The surface this nanobody covered was a stretch of β-strands and neighbouring loops, mixing hydrophobic and acidic side chains, on the ubiquitin and WLM domain-containing metalloprotease SPCC1442.07c of Schizosaccharomyces pombe.

Target sequence: GSIYTFNELVVLDYPHKDRALRYLERLRDDTGIKKIMDSHRWTVPLLSEMDPAEHTRHDSKTLGLNHNQGAHIELRLRTDRYDGFRDYKTVKSTLIHQLTHNVHGEHDSSFWELFRQLTKEADAADLL

Starting nanobody, numbered sequentially like the target rather than by an antibody scheme: EVQLVESGGGLVQAGGSLRLSCVASGITLRKNIMAWYRQPPGNERDWVATIYRSVKIYADSVKGRFTVSRDNAKNTLYLQMNSLEPEDTATYYCWDARRRIWGQGTLVTVSS

Co-folded model of the target and the binder:
């Protein structure tokens, strides 16, 4: 298999954690995601579930984070700590957004240009 | 109120070992994403290792030589550094992803 992938998938210990793990596996194995990872030669050591609960910060709406230019990416998969899960297309788009941070730290014009490019690459791969 | 305090740095010869500690107060480390970073003199901070629950990941430059671990009873994060090289000379920081806080750092100097 390709070394341009997500090496470790980690989910939180909430009900339906097997579904949360399968969600991360689906993202890892997504044809579009695999294509952009391979094309850009990205390896992400850790992809993990972000806690869905209201946290102490005003960014409770944050859907993902990229630590250290792709060493660790977090994704909010759920709407609650029980059985609510977010829409796949939204989470996939969030992942592409986080992968864009491998190259651009700030949301400037270069960031958004790359984000649009990656989205097009992923979409094109899905059609084939 | 929330603090991370690193210790264990010092001067060591190449090939030697050191164990760094990071004691947390005001937070519980058990379920947090915790990391070690280092800042070589005159350079940016570089990621070294991350621990989350049982998962441990390492930068390529330290893989096989460094081990991150956690003692939940002592609320302490550790970095065991073996086979040290002069390029490992840096100020080492622990970091808590949830609160996004840094410790004060502990200096490691590796002489040839």
């Amino acid at each position: 298999g390709s070394i341009y992938t997500f090496n470790e998938l980690v989910v939180l210990d909430y009900p339906h954690k097997d579904r949360a793990l399968r969600y991360l596996e689906r993202l890892r194995d997504d044809t579009g995601i695999k294509k952009i990872m391979d094309s850009h030669r990205w390896t992400v050591p850790l992809l993990s579930e972000m806690d869905p609960a209201e946290h102490t910060r005003h960014d409770s709406k944050t859907l993902g984070l990229n630590h250290n230019q792709g060493a660790h990416i977090e994704l909010r998969l759920r709407t609650d700590r029980y059985d609510g899960f977010r829409d796949y297309k939204t989470v996939k788009s969030t992942l592409i957004h986080q992968l864009t941070h491998n190259v651009h730290g700030e949301h400037d014009s270069s960031f958004w240009e790359l984000f649009r490019q990656l989205t097009k690459e992923a979409d094109a791969a899905d059609l084939l | 109120e929330v603090q991370l305090v690193e210790s264990g740095g010092g001067l060591v010869q190449a090939g030697g070992s050191l164990r760094l500690s990071c004691v947390a107060s005001g937070i519980t480390l058990r379920k947090n994403i915790m990391a070690w970073y280092r800042q070589p003199p005159g350079n940016e901070r570089d990621w070294v290792a991350t621990i989350y629950r049982s998962v441990k990941i390492y930068a390529d430059s330290v893989k096989g030589r460094f081990t991150v671990s956690r003692d939940n009873a002592k609320n302490t994060l550790y970095l065991q550094m073996n086979s040290l090289e002069p390029e490992d000379t840096a100020t080492y920081y622990c970091w808590d992803a949830r609160r996004r806080i840094w410790g004060q750092g502990t200096l490691v100097t590796v002489s040839s």

At the outset, CDR2 lay over target Glu8, Val10, Leu12, Pro45 and Leu46, and CDR1 met His72 and Glu74. The framework covered target Asn68 and Ala71, while CDR3 reached Leu65 and His67. All structures and outcomes here came from computation, not from experiment. Each variant was made from the best design so far, the parent sequence.

## Variant 1: CDR1 and CDR3

Ile33→Leu/Arg98→Tyr changed an isoleucine resting against target His72 and Glu74 and an arginine with no steady partner. Predicted affinity fell. The binder could not be placed reliably, perhaps because leucine branches differently, though either edit could have been responsible.

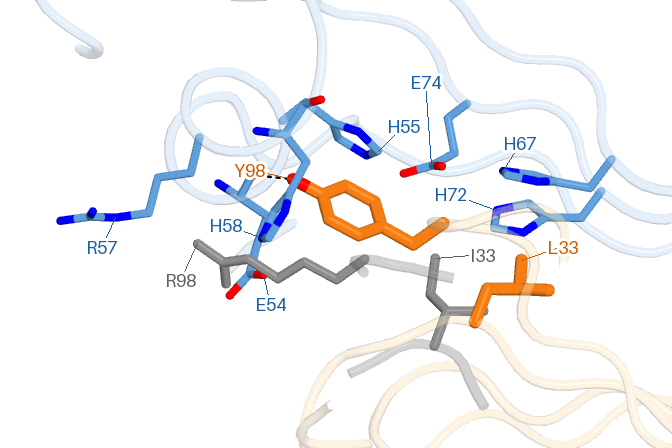
Arg98→Tyr and Ile33→Leu, old side chains gray and new ones orange, with target residues including Glu54, His67, His72 and Glu74 in blue. Throughout, dashed lines are the polar contacts of just the one model drawn; the description keeps to bonds found in a majority of the models.

## Variant 2: Glycine and proline

Tyr52→Gly/Ala97→Pro/Arg99→Tyr removed a ring from target Val10 and Leu12 and replaced residues that grazed target His67 and Arg57. The variant was predicted to bind worse. Its placement was uncertain, plausibly through lost hydrophobic cover or altered loop shape.

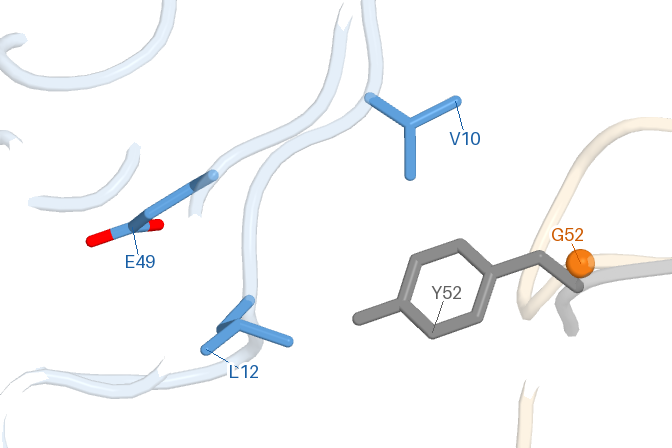
Tyr52→Gly, overlaid on the parent pose, with target Val10, Leu12 and Glu49.

## Variant 3: Position 99

Arg99→His shortened a side chain that only brushed target Arg57. This lowered predicted affinity and left no dependable pose. So faint a contact did not explain the loss.

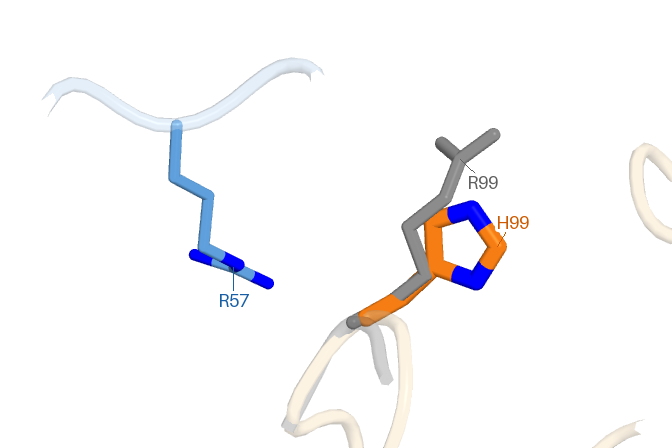
Arg99→His, overlaid on the parent pose, with target Arg57.

## Variant 4: Two CDR3 arginines

Arg98→Glu/Arg99→Gln replaced one unpartnered arginine and the one near target Arg57. Predicted affinity fell steeply. No clear binding mode emerged; a more negative CDR3 may have suited this acidic surface poorly.

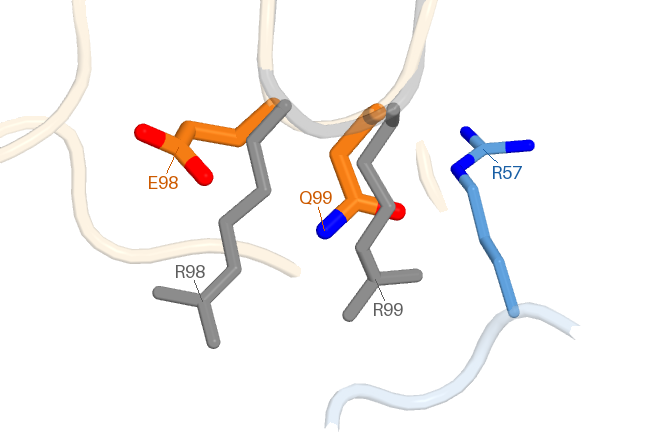
Arg98→Glu/Arg99→Gln, overlaid on the parent pose, with target Arg57.

## Variant 5: CDR2 and CDR3

Ile57→Val/Ala97→Ser/Arg99→His trimmed the isoleucine on target Pro45 and Leu46 and changed the residues skimming target His67 and Arg57. Predicted affinity rose, and this became the parent sequence.

The binder shifted, bringing Val57 against target Glu8 and Pro45, while Ser97 and His99 held no contacts. Binder Ile33 gained target Val10 and Leu12, and binder Trp47 gained target Pro45. The smaller valine may have let the strands seat more snugly, although the three edits were not separated here.

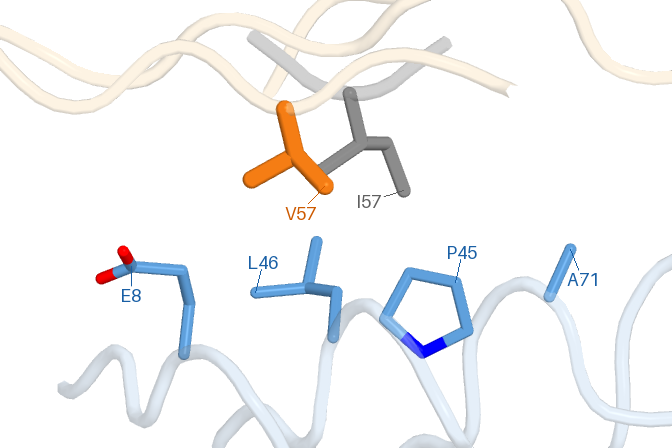
Ile57→Val with target Glu8, Pro45, Leu46 and Ala71.

## Variant 6: Position 100

Arg100→Ser removed an arginine that now formed salt bridges with target Glu54 and Glu74 and leaned on target Leu65. The binder was predicted to bind far worse. Its pose became unreliable, most likely because serine has neither the reach nor the charge to join those carboxylates.

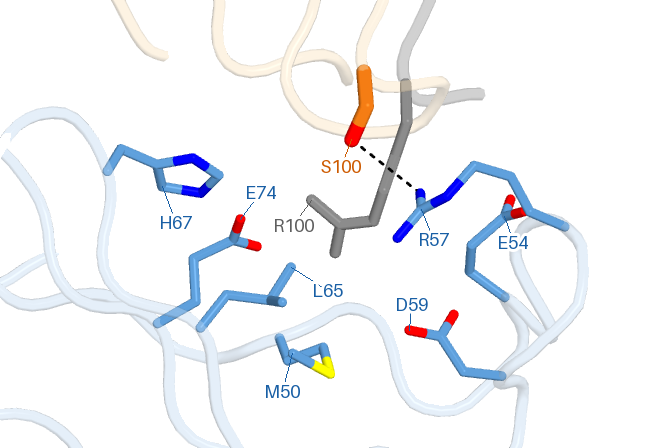
Arg100→Ser with target residues including Glu54, Leu65 and Glu74.

## Variant 7: CDR1 with position 100

Thr28→Ile/Leu29→Ile/Arg100→Ser changed two residues without steady contacts along with the same bridging arginine. Again predicted affinity fell sharply, and no convincing pose was found. The isoleucines apparently could not make up for the missing salt bridges.

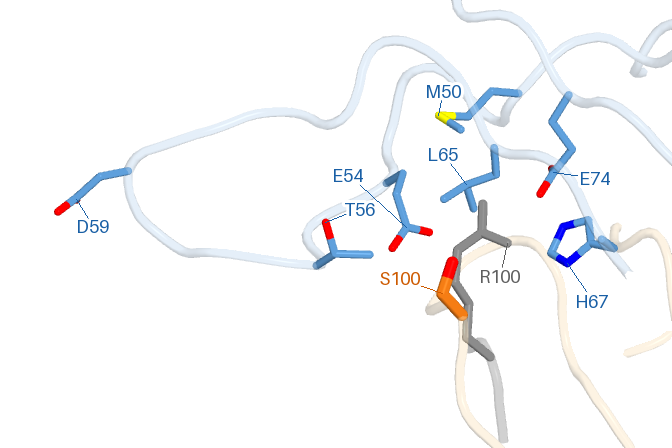
Arg100→Ser with target residues including Glu54, Thr56, Leu65 and Glu74.

## Variant 8: All three loops

In Met34→Ile/Val57→Ile/Ser97→Ala, only the valine had been touching the target, at Glu8 and Pro45. The fall in predicted affinity was large. Ile57 returned to target Pro45 and Leu46, while binder Ile33 and Tyr52 lost target Leu12, and binder Arg53 lost its salt bridge to target Asp13. The extra carbon may have nudged the binder off that loop, though the other edits could have contributed.

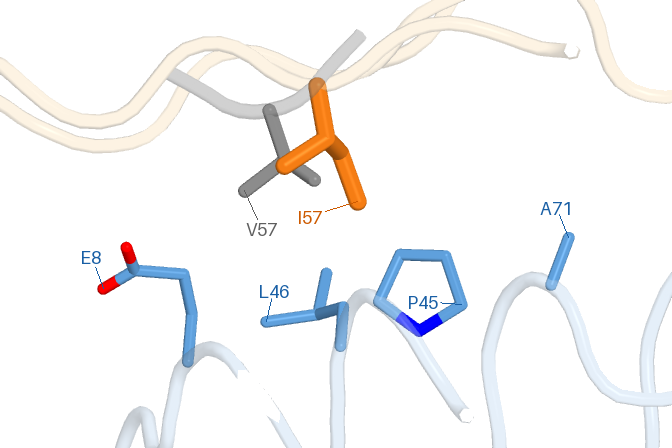
Val57→Ile with target Glu8, Pro45, Leu46 and Ala71.

## Variant 9: Along CDR2

Thr50→Asn/Arg53→Lys/Val57→Gln altered the threonine on target Leu46, the arginine paired with target Asp13 and the valine on target Glu8 and Pro45. Predicted binding was much worse, with no trustworthy placement. Polar amides were probably poor replacements for compact, methyl-bearing side chains against proline and leucine.

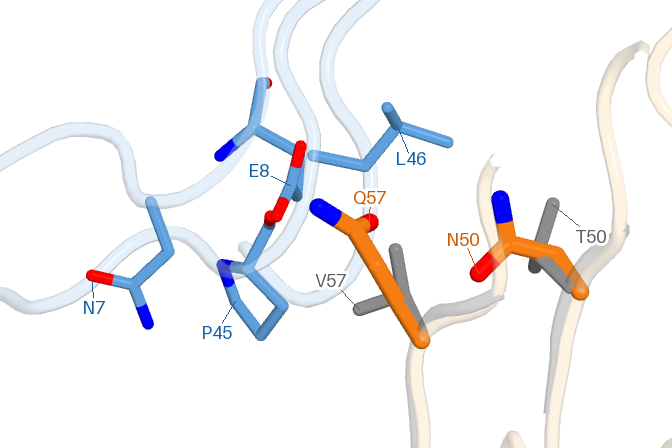
Val57→Gln and Thr50→Asn, overlaid on the parent pose, with target Asn7, Glu8, Pro45 and Leu46.

## Variant 10: Positions 52, 55 and 100

Tyr52→Trp/Val55→Ile/Arg100→Asn changed three interface residues. The tyrosine covered target Val10 and Leu12 and hydrogen-bonded to the Asp13 backbone, the valine met target Glu8 and Val10, and the arginine bridged target Glu54 and Glu74. Predicted affinity fell heavily, and the pose was unresolved. Losing the arginine could have sufficed, so the two enlargements could not be judged.

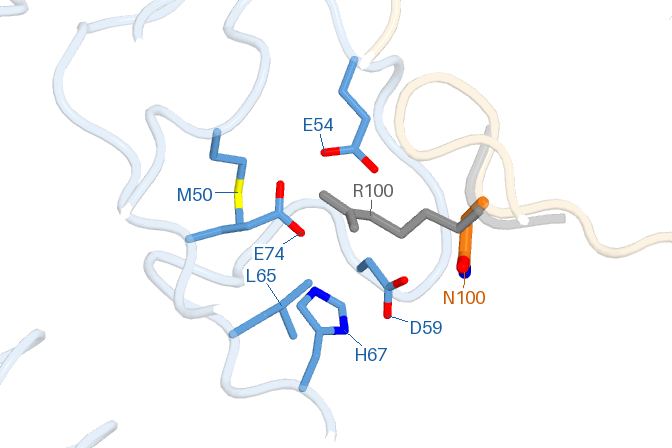
Arg100→Asn, overlaid on the parent pose, with target residues including Glu54, Leu65 and Glu74.

## Variant 11: Position 57

Val57→Phe put a ring where valine met target Glu8 and Pro45. This variant was predicted to bind far worse. It had no credible pose, suggesting there was little spare room at this position.

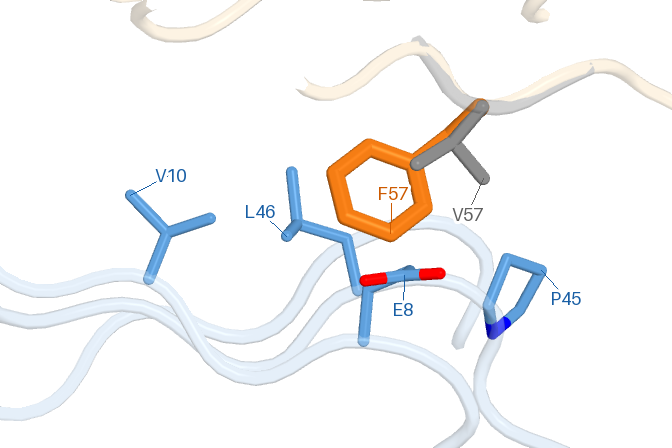
Val57→Phe, overlaid on the parent pose, with target Glu8, Val10, Pro45 and Leu46.

## Variant 12: Positions 30, 57 and 99

Arg30→Ser/Val57→Ile/His99→Arg changed that same valine and two residues lacking stable partners. Predicted affinity fell a long way, leaving the binding mode uncertain. Crowding by isoleucine was again a plausible but unisolated cause.

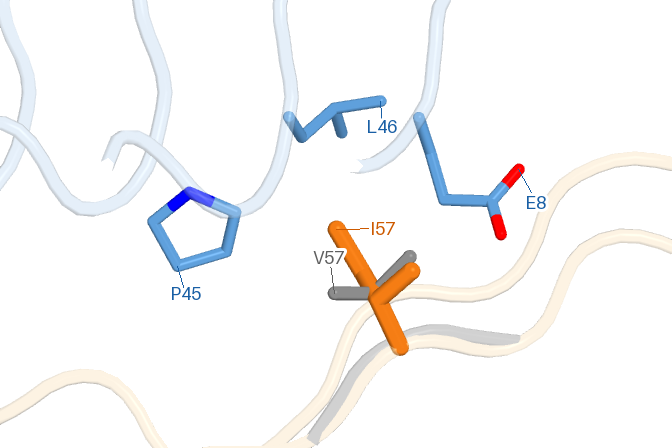
Val57→Ile, overlaid on the parent pose, with target Glu8, Pro45 and Leu46.

## Variant 13: Neighbours in CDR2

Arg53→His/Ser54→Glu replaced the arginine salt-bridged to target Asp13 and a serine with no lasting contact. The result was predicted to bind better, and both edits were carried forward. His53 hydrogen-bonded to target Asp13, while the binder's new Glu54 found no partner. A salt bridge therefore seemed dispensable here, but the contacts did not explain the gain.

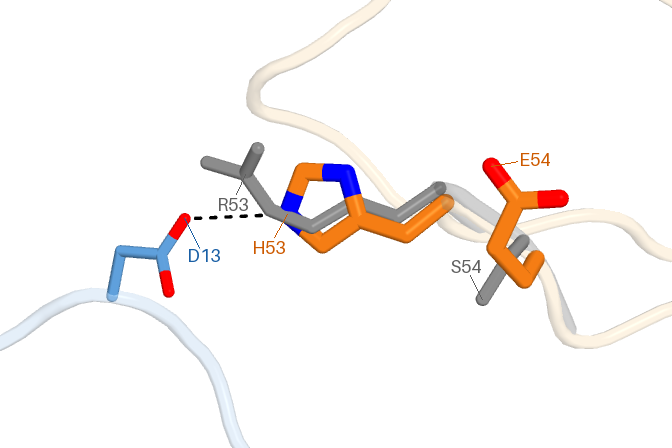
Arg53→His/Ser54→Glu with target Asp13.

## Variant 14: Position 52

Tyr52→Arg exchanged the ring that lay on target Val10 and Leu12 and bonded to the Asp13 backbone. Predicted affinity fell markedly. The binder could no longer be positioned with confidence, probably because a flexible, charged side chain covers that hydrophobic patch poorly.

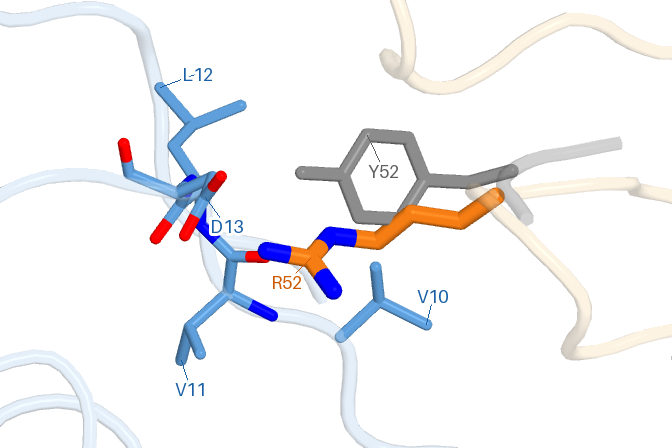
Tyr52→Arg, overlaid on the parent pose, with target Val10, Val11, Leu12 and Asp13.

## Variant 15: Position 32

Asn32→Val changed a CDR1 residue in glancing contact with target Asp51. Predicted affinity rose, and valine joined the parent sequence. Its contact was just as marginal, so the reason was unclear; a β-branched residue may have steadied the loop.

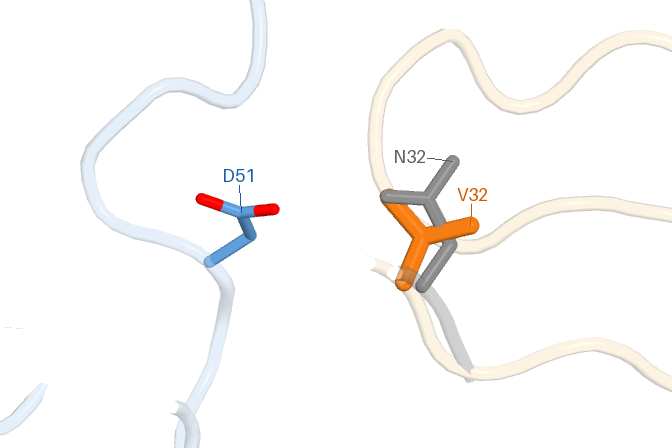
Asn32→Val with target Asp51.

## Variant 16: Positions 57, 98 and 100

Val57→Ile/Arg98→Lys/Arg100→Asn altered the valine on target Glu8 and Pro45 and both CDR3 arginines. By now Arg98 formed a salt bridge with target Asp51, hydrogen-bonded to Tyr14 and lay against Ala53, while Arg100 still paired with target Glu54 and Glu74. The variant was predicted to bind much worse.

Lys98 merely rested on target Asp51, Asn100 held nothing, and Ile57 met target Glu8 and Leu46. Binder Thr50 and Val55 lost target Leu46 and Val10 respectively, although binder Trp95 gained target His72. Broken salt bridges and looser packing probably both contributed.

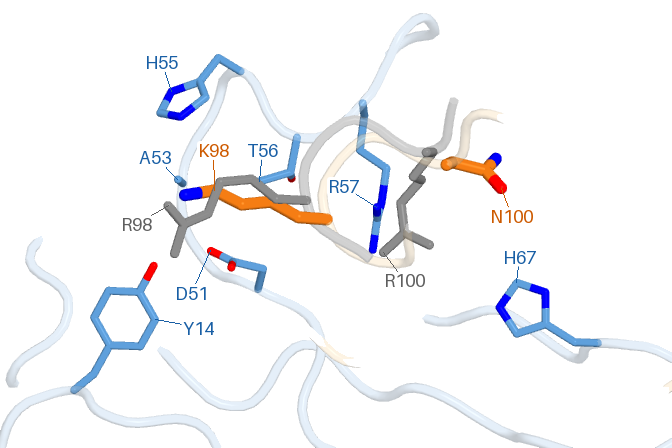
Arg98→Lys/Arg100→Asn with target residues including Tyr14, Asp51, Ala53 and His55.

## Variant 17: Position 95

Trp95→Thr took a large ring off target His67. Predicted affinity rose, and the edit was kept. Thr95 made no steady contact, so any benefit was presumably indirect, perhaps more room for CDR3 to settle.

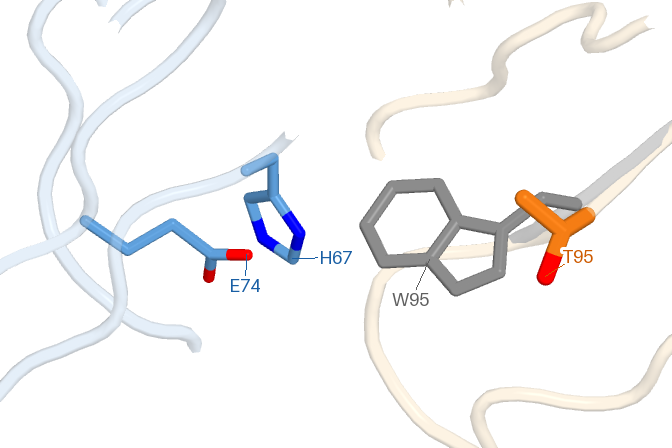
Trp95→Thr with target His67 and Glu74.

## Variant 18: Position 98

Arg98→Ser removed the arginine that engaged target Tyr14, Asp51 and Ala53 and now also shared a backbone hydrogen bond with target His55. Predicted affinity fell sharply. Ser98 had no partner, binder Arg100 lost its packing against target Glu54 and its salt bridge to Glu74, and binder Trp47 lost its backbone hydrogen bond to target Asn68. The arginine seemed to brace the interface well beyond its own contacts.

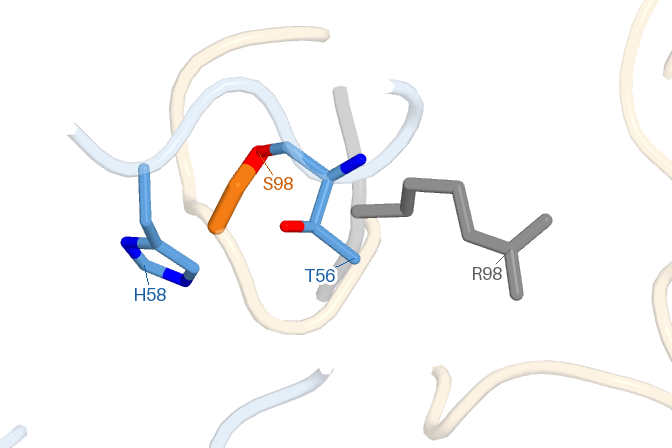
Arg98→Ser, the parent overlaid on the variant's pose, with target Thr56 and His58.

## What this target wants

Variant 17 was the best design and was predicted to bind far better than the start, with a confidently modelled interface. It carried Asn32→Val/Arg53→His/Ser54→Glu/Ile57→Val/Trp95→Thr/Ala97→Ser/Arg99→His.

Final sequence: EVQLVESGGGLVQAGGSLRLSCVASGITLRKVIMAWYRQPPGNERDWVATIYHEVKVYADSVKGRFTVSRDNAKNTLYLQMNSLEPEDTATYYCTDSRHRIWGQGTLVTVSS

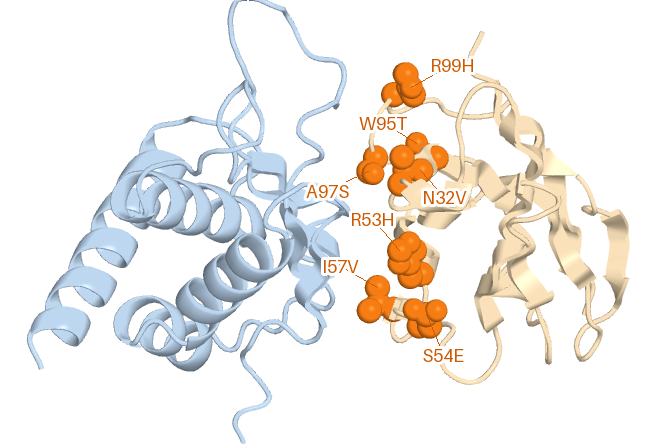
The final complex, target pale blue and binder pale orange, with side chains that differ from the start as orange spheres.

The predictions favored close hydrophobic packing over the strands. Binder Ile33 and an aromatic Tyr52 covered target Val10 and Leu12, and framework Trp47 covered target Pro45, Asn68 and Ala71. Small β-branched residues at binder positions 50, 55 and 57 fitted against target Glu8, Val10, Pro45 and Leu46. For the acidic patch, the predictions favored two arginines, binder Arg98 for target Asp51 and binder Arg100 for target Glu54 and Glu74. Valine at binder position 32 and threonine at 95 were also preferred, despite making little or no contact.

The predictions argued against replacing either arginine with a short side chain, giving up the ring at binder position 52, or putting anything larger than valine at 57.